# Mutating an antibody Fv against a KH domain-containing protein

The binder, an antibody Fv, covered a stretch of helix, a strand and the C-terminal tail of its target, a KH domain-containing protein from the Microgenomates group. All structures and binding effects here were model predictions, and experiments might show otherwise.

Target: MKDLLTYILEGIIEKGSFEIEENEENSHVDFKILADPAICGLIIGKGGQTIKSIQTLLRVKGKLEGKSVFVNLEEKNSVKRNFSV

Starting design: VH: DVQLQESGPSLVKPSQTLSLTCSVTGDSVSKHAWSWIRKFPGNRLEYMGFVDYEGDTFYNPSLKSRISITRDTSKNQYYLDLNSVTTEDTATYYCANGNGQYWGQGTLVTVSA VL: DIVLTQSPATLSVTPGNSVSLSCRASQSVDWLLHWYQQKSHESPRLLIKYIVMPESGIPSRFSGSGSGTDFTLSINSVETEDFGMYFCQQSLEPPATFGGGTKLEIK

In silico complex, binder last:
């Protein structure tokens, strides 16, 4: 699953512009994508369409592996924006 | 798990300073930004300000120079001071982490003569 | 400040039916639009961030949509535990601002 997420992200944003943290507990996998605000905007896409598509694909892959999947996004270096650090 | 808890007086007289403490457990105050939010009667929410991981602050311009947010990293606490209060400052006050994921239980502060 | 206008102010629904809650911004907020739930005697709970991203543990019946200035929180098959206040919040332009809320109540 992490390899699929990495492949998708490297296809739409520059390599090295993001980090992926994975936490797996039993049959649940949480992915956290960390990137600068401008990159987060690209990952989210207009109306959230891009990030929703990514979540759908990862969820399908998770089903094939017998796991539930959650994909989260966090902005790094956004501490000056109130309430969305 | 991160937990936040507000503490302070429930009654403050007009013209006095409202002072609240937020106690944080499960995370370090020095590592993140931390916010104060209040809810007025009638369900209106107002963002008051934050202190960030470097100790820098942001304050809502609507509060002008009446607000001060500080922290004590050795006690893992951060604080709200609101000067020269009026009855219009009567609200439930919440502390929260910078991204709004964790909130305290809220404390009602009534400003009354 | 960016003004967020929520409608309707109150929404009465029979459990099992679906609803949509509206949030309109006075100017574009890009992707920085979030939704909170607040039940009676509880603190606000972050439901959806960045228009469409549910927080961990949020039921799949909650979803967000919209762009620019017009946003929607949808609840498919409302459950009795869903009744309460719902607020949108923007984080693009300081200070962060909240909408006036929509009260979801049993019909």
């Amino acid at each position: 699953m992490k390899d699929l997420l990495t492949y998708i992200l490297e296809g739409i944003i520059e390599k090295g512009s993001f980090e992926i943290e994975e936490n797996e507990e039993n049959s649940h996998v949480d992915f956290k994508i960390l990137a600068d605000p401008a990159i987060c905007g690209l990952i989210i896409g207009k109306g959230g369409q891009t990030i929703k598509s990514i979540q759908t694909l990862l969820r399908v892959k998770g089903k094939l592996e017998g796991k539930s999947v959650f994909v989260n996004l966090e902005e790094k270096n956004s501490v000056k924006r109130n309430f969305s650090v | 798990d991160v937990q936040l808890q507000e503490s302070g007086p429930s009654l403050v007289k007009p013209s006095q300073t409202l002072s609240l403490t937020c106690s944080v457990t499960g995370d370090s105050v020095s590592k993140h930004a931390w916010s104060w939010i209040r809810k007025f009667p009638g369900n209106r929410l107002e963002y008051m300000g934050f202190v960030d991981y470097e100790g820098d602050t942001f304050y809502n311009p609507s509060l002008k120079s009446r607000i001060s947010i500080t922290r004590d990293t050795s006690k893992n606490q951060y604080y709200l001071d609101l000067n020269s209060v009026t009855t219009e400052d009567t609200a439930t006050y919440y502390c929260a982490n910078g991204n709004g994921q964790y909130w305290g239980q809220g404390t009602l502060v009534t400003v009354s003569a | 400040d960016i003004v967020l206008t929520q409608s309707p102010a109150t929404l009465s629904v029979t459990p099992g039916n679906s609803v949509s809650l509206s949030c309109r911004a006075s100017q574009s907020v890009d992707w920085l639009l979030h939704w909170y739930q607040q039940k009676s005697h509880e603190s606000p709970r972050l439901l959806i961030k960045y228009i469409v991203m549910p927080e961990s543990g949020i039921p799949s019946r909650f979803s967000g949509s919209g762009s620019g200035t017009d946003f929607t929180l949808s609840i498919n098959s409302v459950e009795t535990e869903d009744f309460g206040m719902y607020f949108c919040q923007q984080s693009l332009e300081p200070p962060a601002t909240f909408g006036g809320g929509t009260k979801l109540e049993i019909k």

Numbering is sequential along each chain, and binder residues are labelled heavy or light. At the start, light CDR-L2 lay across target I44 to K52 and N72 to E75, heavy CDR-H2 met target K80, and both chains surrounded target F83.

## Round 1: light L32R and Y50F

Light L32 in CDR-L1 rested against target R81, and light Y50 in CDR-L2 against target I44, L73 and E75. When L32R and Y50F were introduced, predicted binding improved, and both were kept.

The arginine formed a salt bridge with target E75 and a hydrogen bond with S84, probably outweighing repulsion from nearby R81. The phenylalanine touched target I44, E75 and V85.

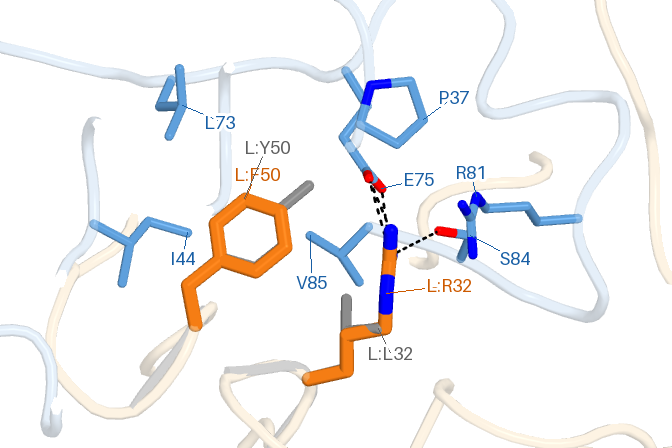
Light L32R and Y50F near target I44, E75 and R81, with old side chains gray, new ones orange and target residues blue. Each close-up shows one of several predicted models, with close polar atoms joined by dashes; the text counts only contacts that most of the models share.

## Round 2: light F50Y

Light F50, lying on target I44, E75 and V85, was returned to tyrosine. Grafting F50Y onto the best design so far left its modelled grip about unchanged, so phenylalanine stayed.

The tyrosine hydrogen-bonded to target E75, while heavy D52 lost its salt bridge with target K80. Since either ring served, L32R probably explained the earlier gain.

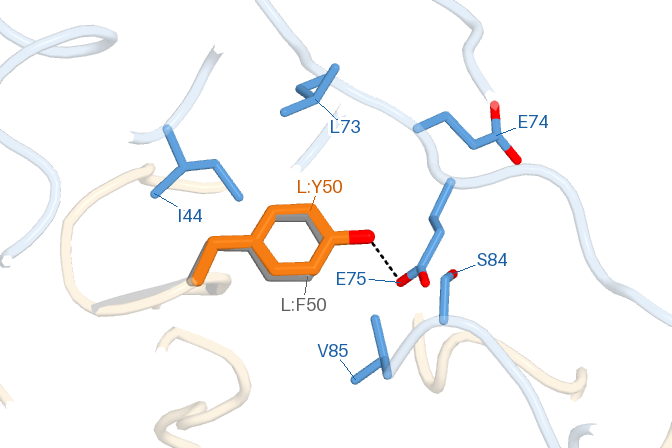
Light F50Y beside target I44 and E75.

## Round 3: heavy S35Y and F50P

Heavy S35 in CDR-H1 touched target F83, and heavy F50 in CDR-H2 touched target K80 and N82. The double variant's predicted affinity was roughly maintained, and it was not adopted.

Both new residues met target F83, apparently exchanging one set of tail contacts for another of similar value.

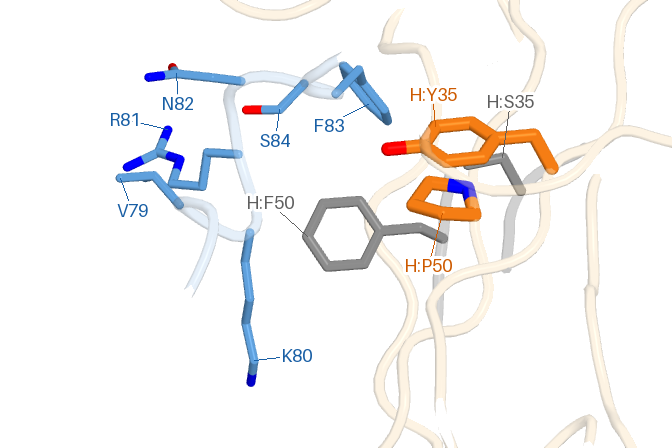
Heavy S35Y and F50P near target K80, N82 and F83.

## Round 4: light L46Y

Light L46, in the framework, only grazed target V85. As a result of L46Y, computed affinity decreased, and leucine was retained.

The tyrosine pressed against target V85, and heavy G98 regained a backbone hydrogen bond with target F83. These added contacts did not explain the loss.

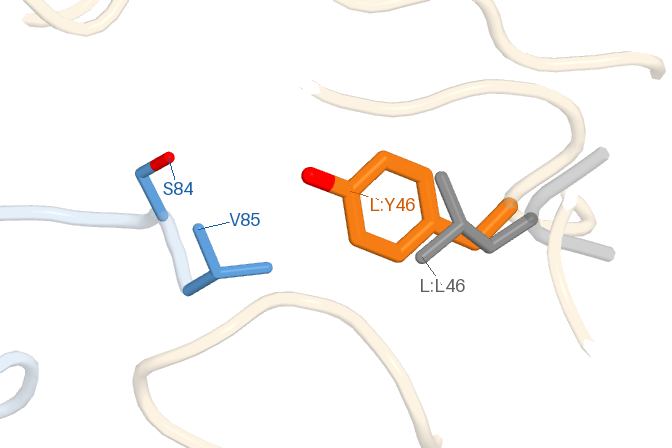
Light L46Y beside target S84 and V85.

## Round 5: light S91D

Light S91 in CDR-L3 brushed target N82 through V85. Introducing S91D increased predicted affinity, and the mutation was carried forward.

The aspartate made a backbone hydrogen bond with target R81, and its negative charge plausibly suited this basic stretch. Target F83 gained contact with heavy F50 but lost heavy I37 and W103.

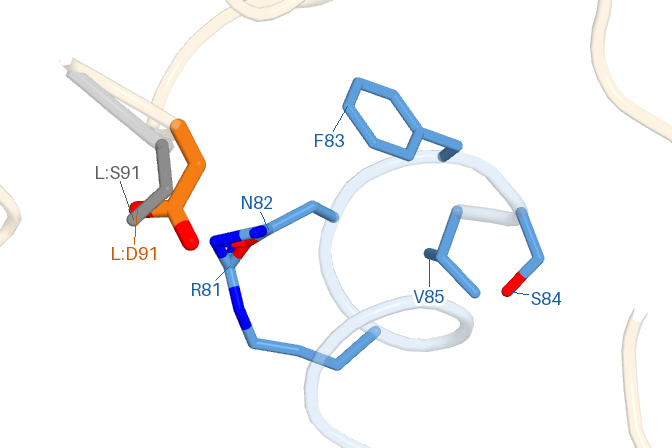
Light S91D alongside target R81 through V85.

## Round 6: heavy D52W and light F50H

Heavy D52 in CDR-H2 formed a salt bridge with target K80, and light F50 covered target I44 and E75. Relative to the best design so far, the pair seemed to disfavor complex formation in the model and was dropped.

The tryptophan touched target N77, V79 and K80, while the histidine kept only I44. Losing either the charge pair or some ring packing could have been responsible.

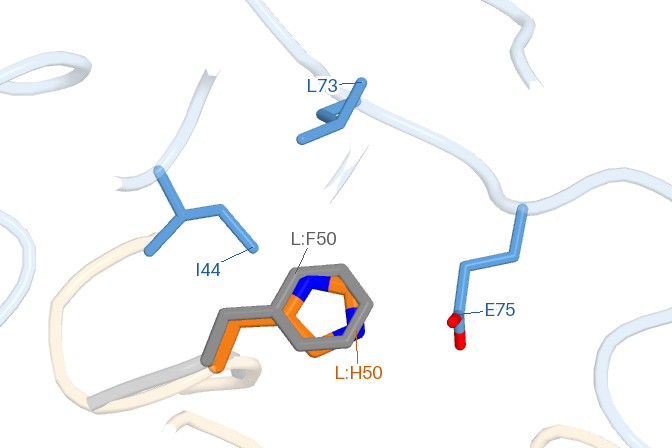
Light F50H near target I44, L73 and E75.

## Round 7: heavy Y53R

Heavy Y53 in CDR-H2 leaned on target N77 and K80. When Y53R was introduced, predicted binding held steady, and tyrosine stayed.

The arginine scarcely reached target N77, suggesting that the ring's contacts had contributed little.

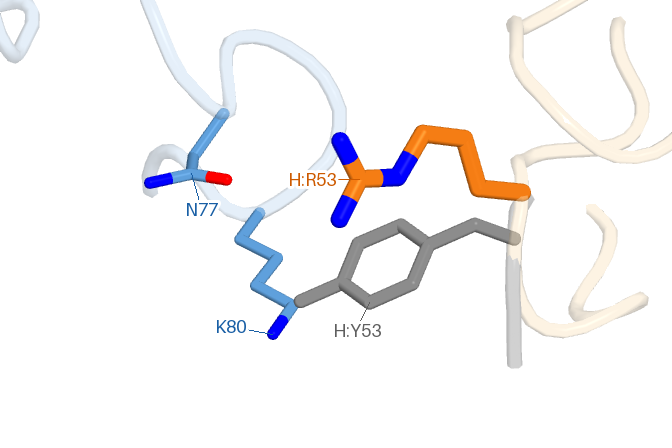
Heavy Y53R near target N77 and K80.

## Round 8: heavy F58V and light V52D

Heavy F58 in CDR-H2 grazed target F83, while light V52 in CDR-L2 sat against target G48 and K52. Grafting on both mutations greatly loosened the modelled grip, and neither was kept.

The complex could not be placed reliably, so contacts offered no explanation. Burying a charge against the target's glycine loop may have been costly, but V52D was not tested alone.

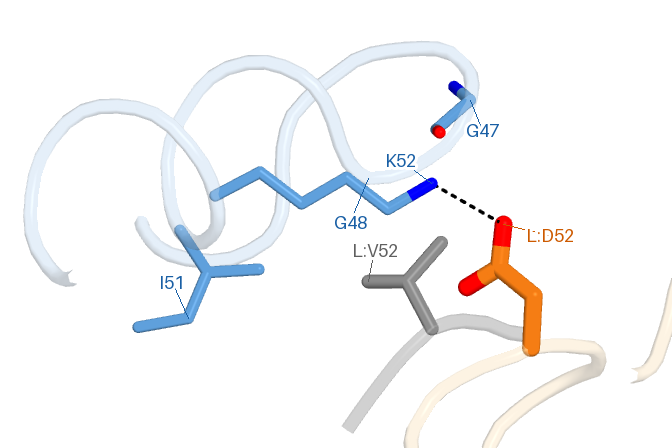
Light V52D near target G47, G48, I51 and K52.

## Round 9: light V52I

Light V52, against target G48 and K52, was enlarged by one carbon. The V52I variant's predicted affinity decreased, and valine remained.

Isoleucine kept both contacts and added target I51. The site may have been too snug for the extra bulk.

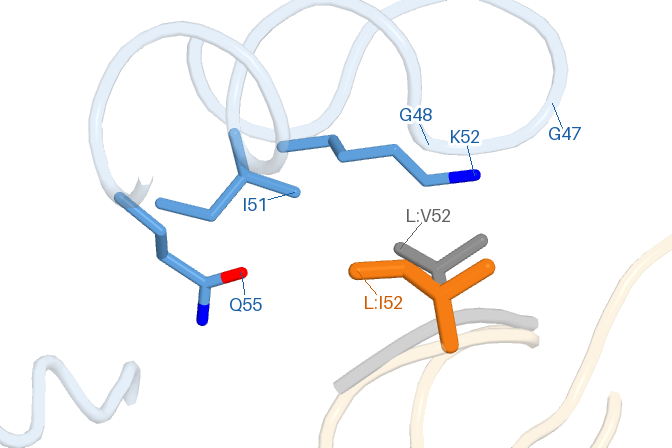
Light V52I beside target G48, I51 and K52.

## Round 10: light F50P and A96M

Light F50 lay on target I44 and E75, and light A96 in CDR-L3 just reached target F83. As a result of the two mutations, computed affinity fell sharply, and they were discarded.

No dependable arrangement emerged. Proline removed the aromatic ring and could have distorted CDR-L2, though the methionine might also have contributed.

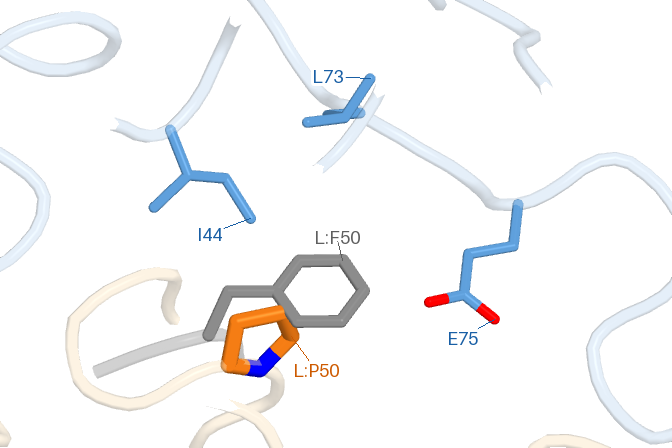
Light F50P near target I44, L73 and E75.

## Round 11: light D91E and P94F

In CDR-L3, light D91 had its backbone hydrogen bond with target R81, and light P94 skimmed target N82 and F83. Introducing D91E and P94F decreased predicted affinity, so neither was adopted.

The phenylalanine met target F83, but the glutamate lost the hydrogen bond and approached target E75. Repulsion between the acids was one plausible cause.

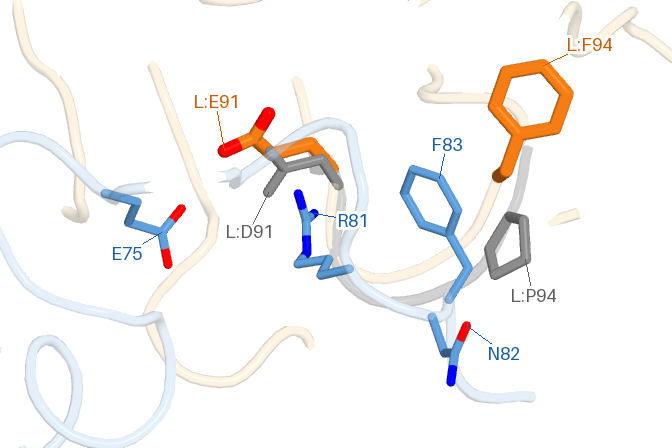
Light D91E and P94F near target E75, R81 and F83.

## Round 12: light F50L and I51F

Light F50 touched target I44 and E75, and neighboring light I51 touched target G47. Relative to the best design so far, the pair was predicted to strongly disfavor complex formation and was set aside.

The leucine met target I44 and L73 but not E75, and the new phenylalanine met target I44 and G47. Shifting the ring along by one position may have spoiled the loop's fit.

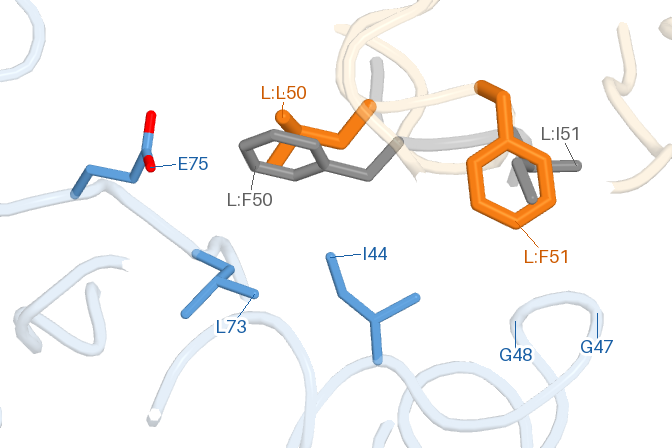
Light F50L and I51F near target I44, G47 and L73.

## Round 13: light L92F

Light L92 in CDR-L3 had only glancing contact with target R81. When L92F was introduced, modelled binding held steady, and leucine was kept.

The ring found no consistent partner, as might be expected at the interface's edge.

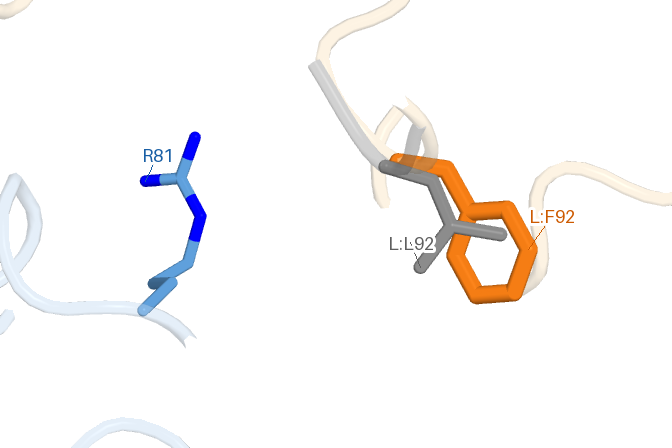
Light L92F near target R81.

## Round 14: heavy F58E and light D91W

Heavy F58 brushed target F83, and light D91 hydrogen-bonded to target R81. Grafting on F58E and D91W greatly loosened the predicted grip, and both were dropped.

The glutamate made no lasting contact, and the tryptophan lay against target N82 and F83 without the R81 bond. Losing the small acid probably hurt, although heavy F58, also replaced in round 8, may have mattered too.

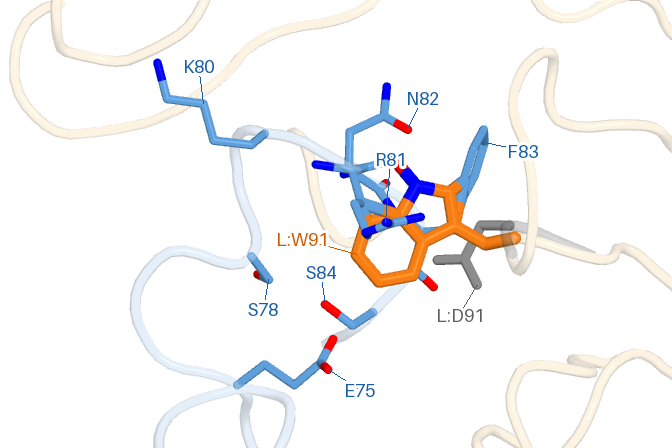
Light D91W near target R81, N82 and F83.

## Round 15: light F50A and P94D

Light F50 covered target I44 and E75, while light P94 hardly reached target N82 and F83. The double variant's computed affinity decreased, and it was not retained.

The aspartate formed a salt bridge with target R81, but the alanine touched only target V85. The new charge pair apparently could not offset the missing ring.

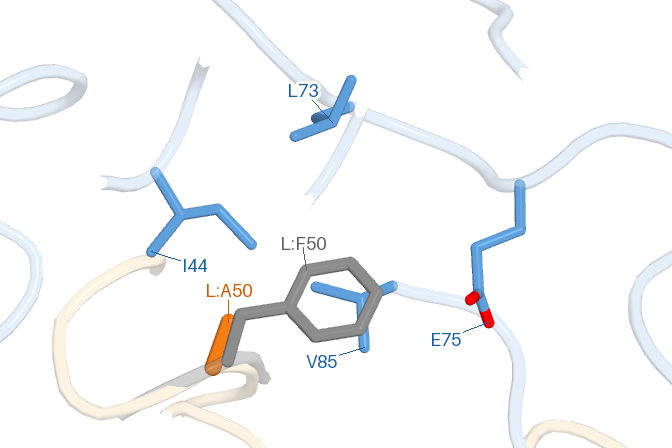
Light F50A near target I44, E75 and V85.

## Round 16: light A96D

Light A96 made only faint contact with target F83. As a result of A96D, predicted affinity increased, and this became the best design so far.

The binder shifted, the aspartate formed a salt bridge with target K80, and heavy F50 moved from target F83 onto that lysine. Pairing with its charge while packing against it likely supplied the gain.

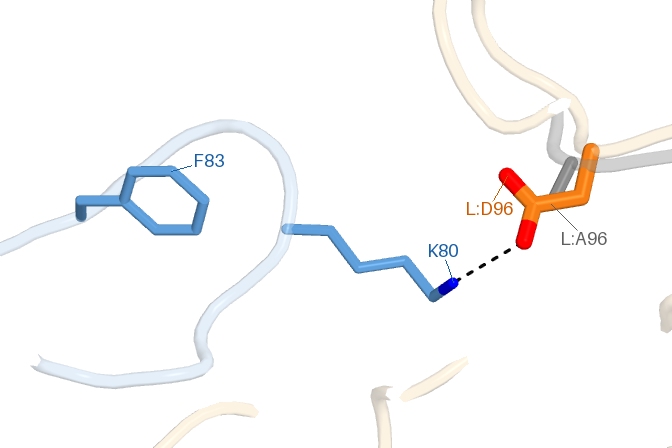
Light A96D near target K80 and F83.

## Round 17: heavy F50L and light F50G

Heavy F50 rested on target K80, and light F50 on target I44 and E75. Introducing both mutations greatly decreased predicted affinity, so both rings stayed.

The leucine merely grazed target R81, and the glycine target I44. As the binder shifted, light K49 lost its hydrogen bond to target N72, and light D96 its salt bridge. One or both rings probably held these polar contacts in register.

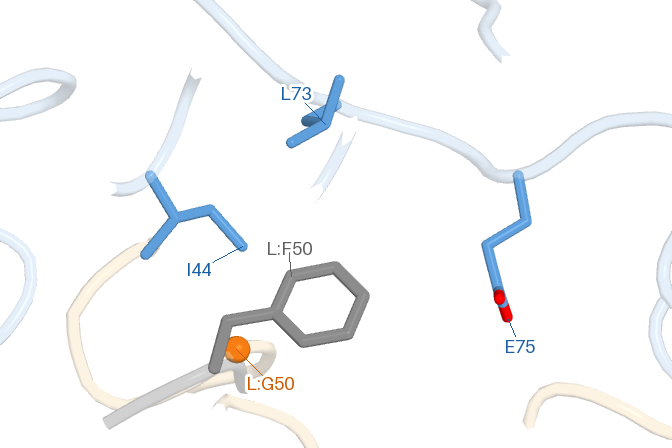
Light F50G near target I44, L73 and E75.

## Round 18: light E55M

Light E55 in CDR-L2 lay at the limit of contact with target F70. Relative to the best design so far, E55M seemed to leave modelled complex formation unaffected and was not adopted.

The methionine was similarly remote, suggesting that charge mattered little here.

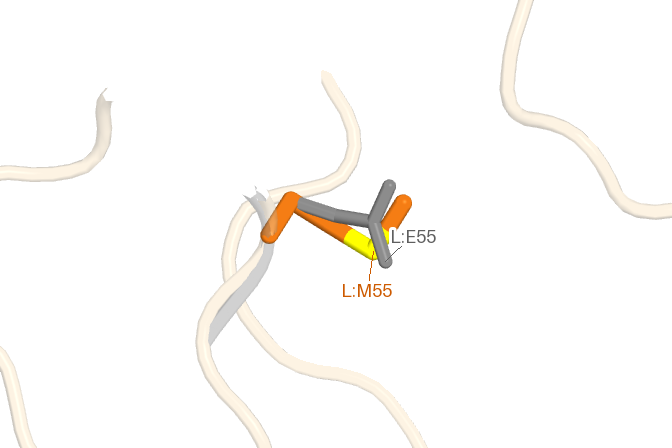
Light E55M, with no target residue close enough to be drawn.

## The design with light L32R, Y50F, S91D and A96D

The overall best design came from round 16: VH: DVQLQESGPSLVKPSQTLSLTCSVTGDSVSKHAWSWIRKFPGNRLEYMGFVDYEGDTFYNPSLKSRISITRDTSKNQYYLDLNSVTTEDTATYYCANGNGQYWGQGTLVTVSA VL: DIVLTQSPATLSVTPGNSVSLSCRASQSVDWRLHWYQQKSHESPRLLIKFIVMPESGIPSRFSGSGSGTDFTLSINSVETEDFGMYFCQQDLEPPDTFGGGTKLEIK

It was predicted to bind far better than the start, with moderate confidence in the modelled interface.

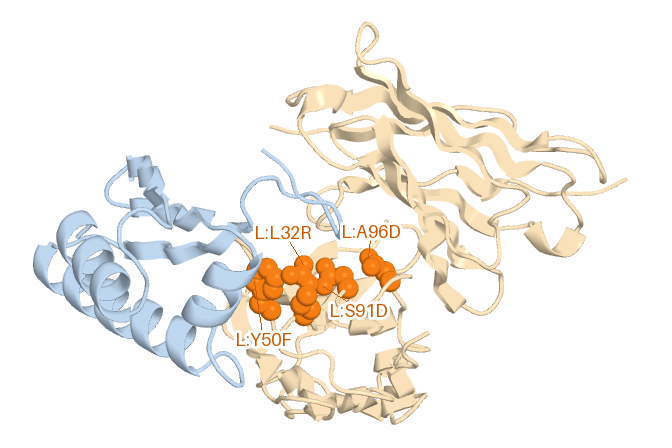
The whole final complex, with the target pale blue, the binder pale orange and the mutated side chains as orange spheres.

## What this target wants from a binder

The predictions favored charged side chains matched to the target's strand and tail: arginine at light 32 for target E75, aspartate at light 91 near target R81, and aspartate at light 96 for target K80, with heavy F50 alongside. Extra packing on target F83 brought no dependable benefit.

On the helices and strand, they favored phenylalanine or tyrosine at light 50 over target I44, and a compact valine at light 52. Light W31, I51 and M53 supplied further packing, and light K49 hydrogen-bonded to the strand.

The predictions argued against isoleucine at light 52 and tyrosine at light 46. They also disfavored other residues tried at light 50 and larger replacements for light D91, although those were only tested alongside a second mutation.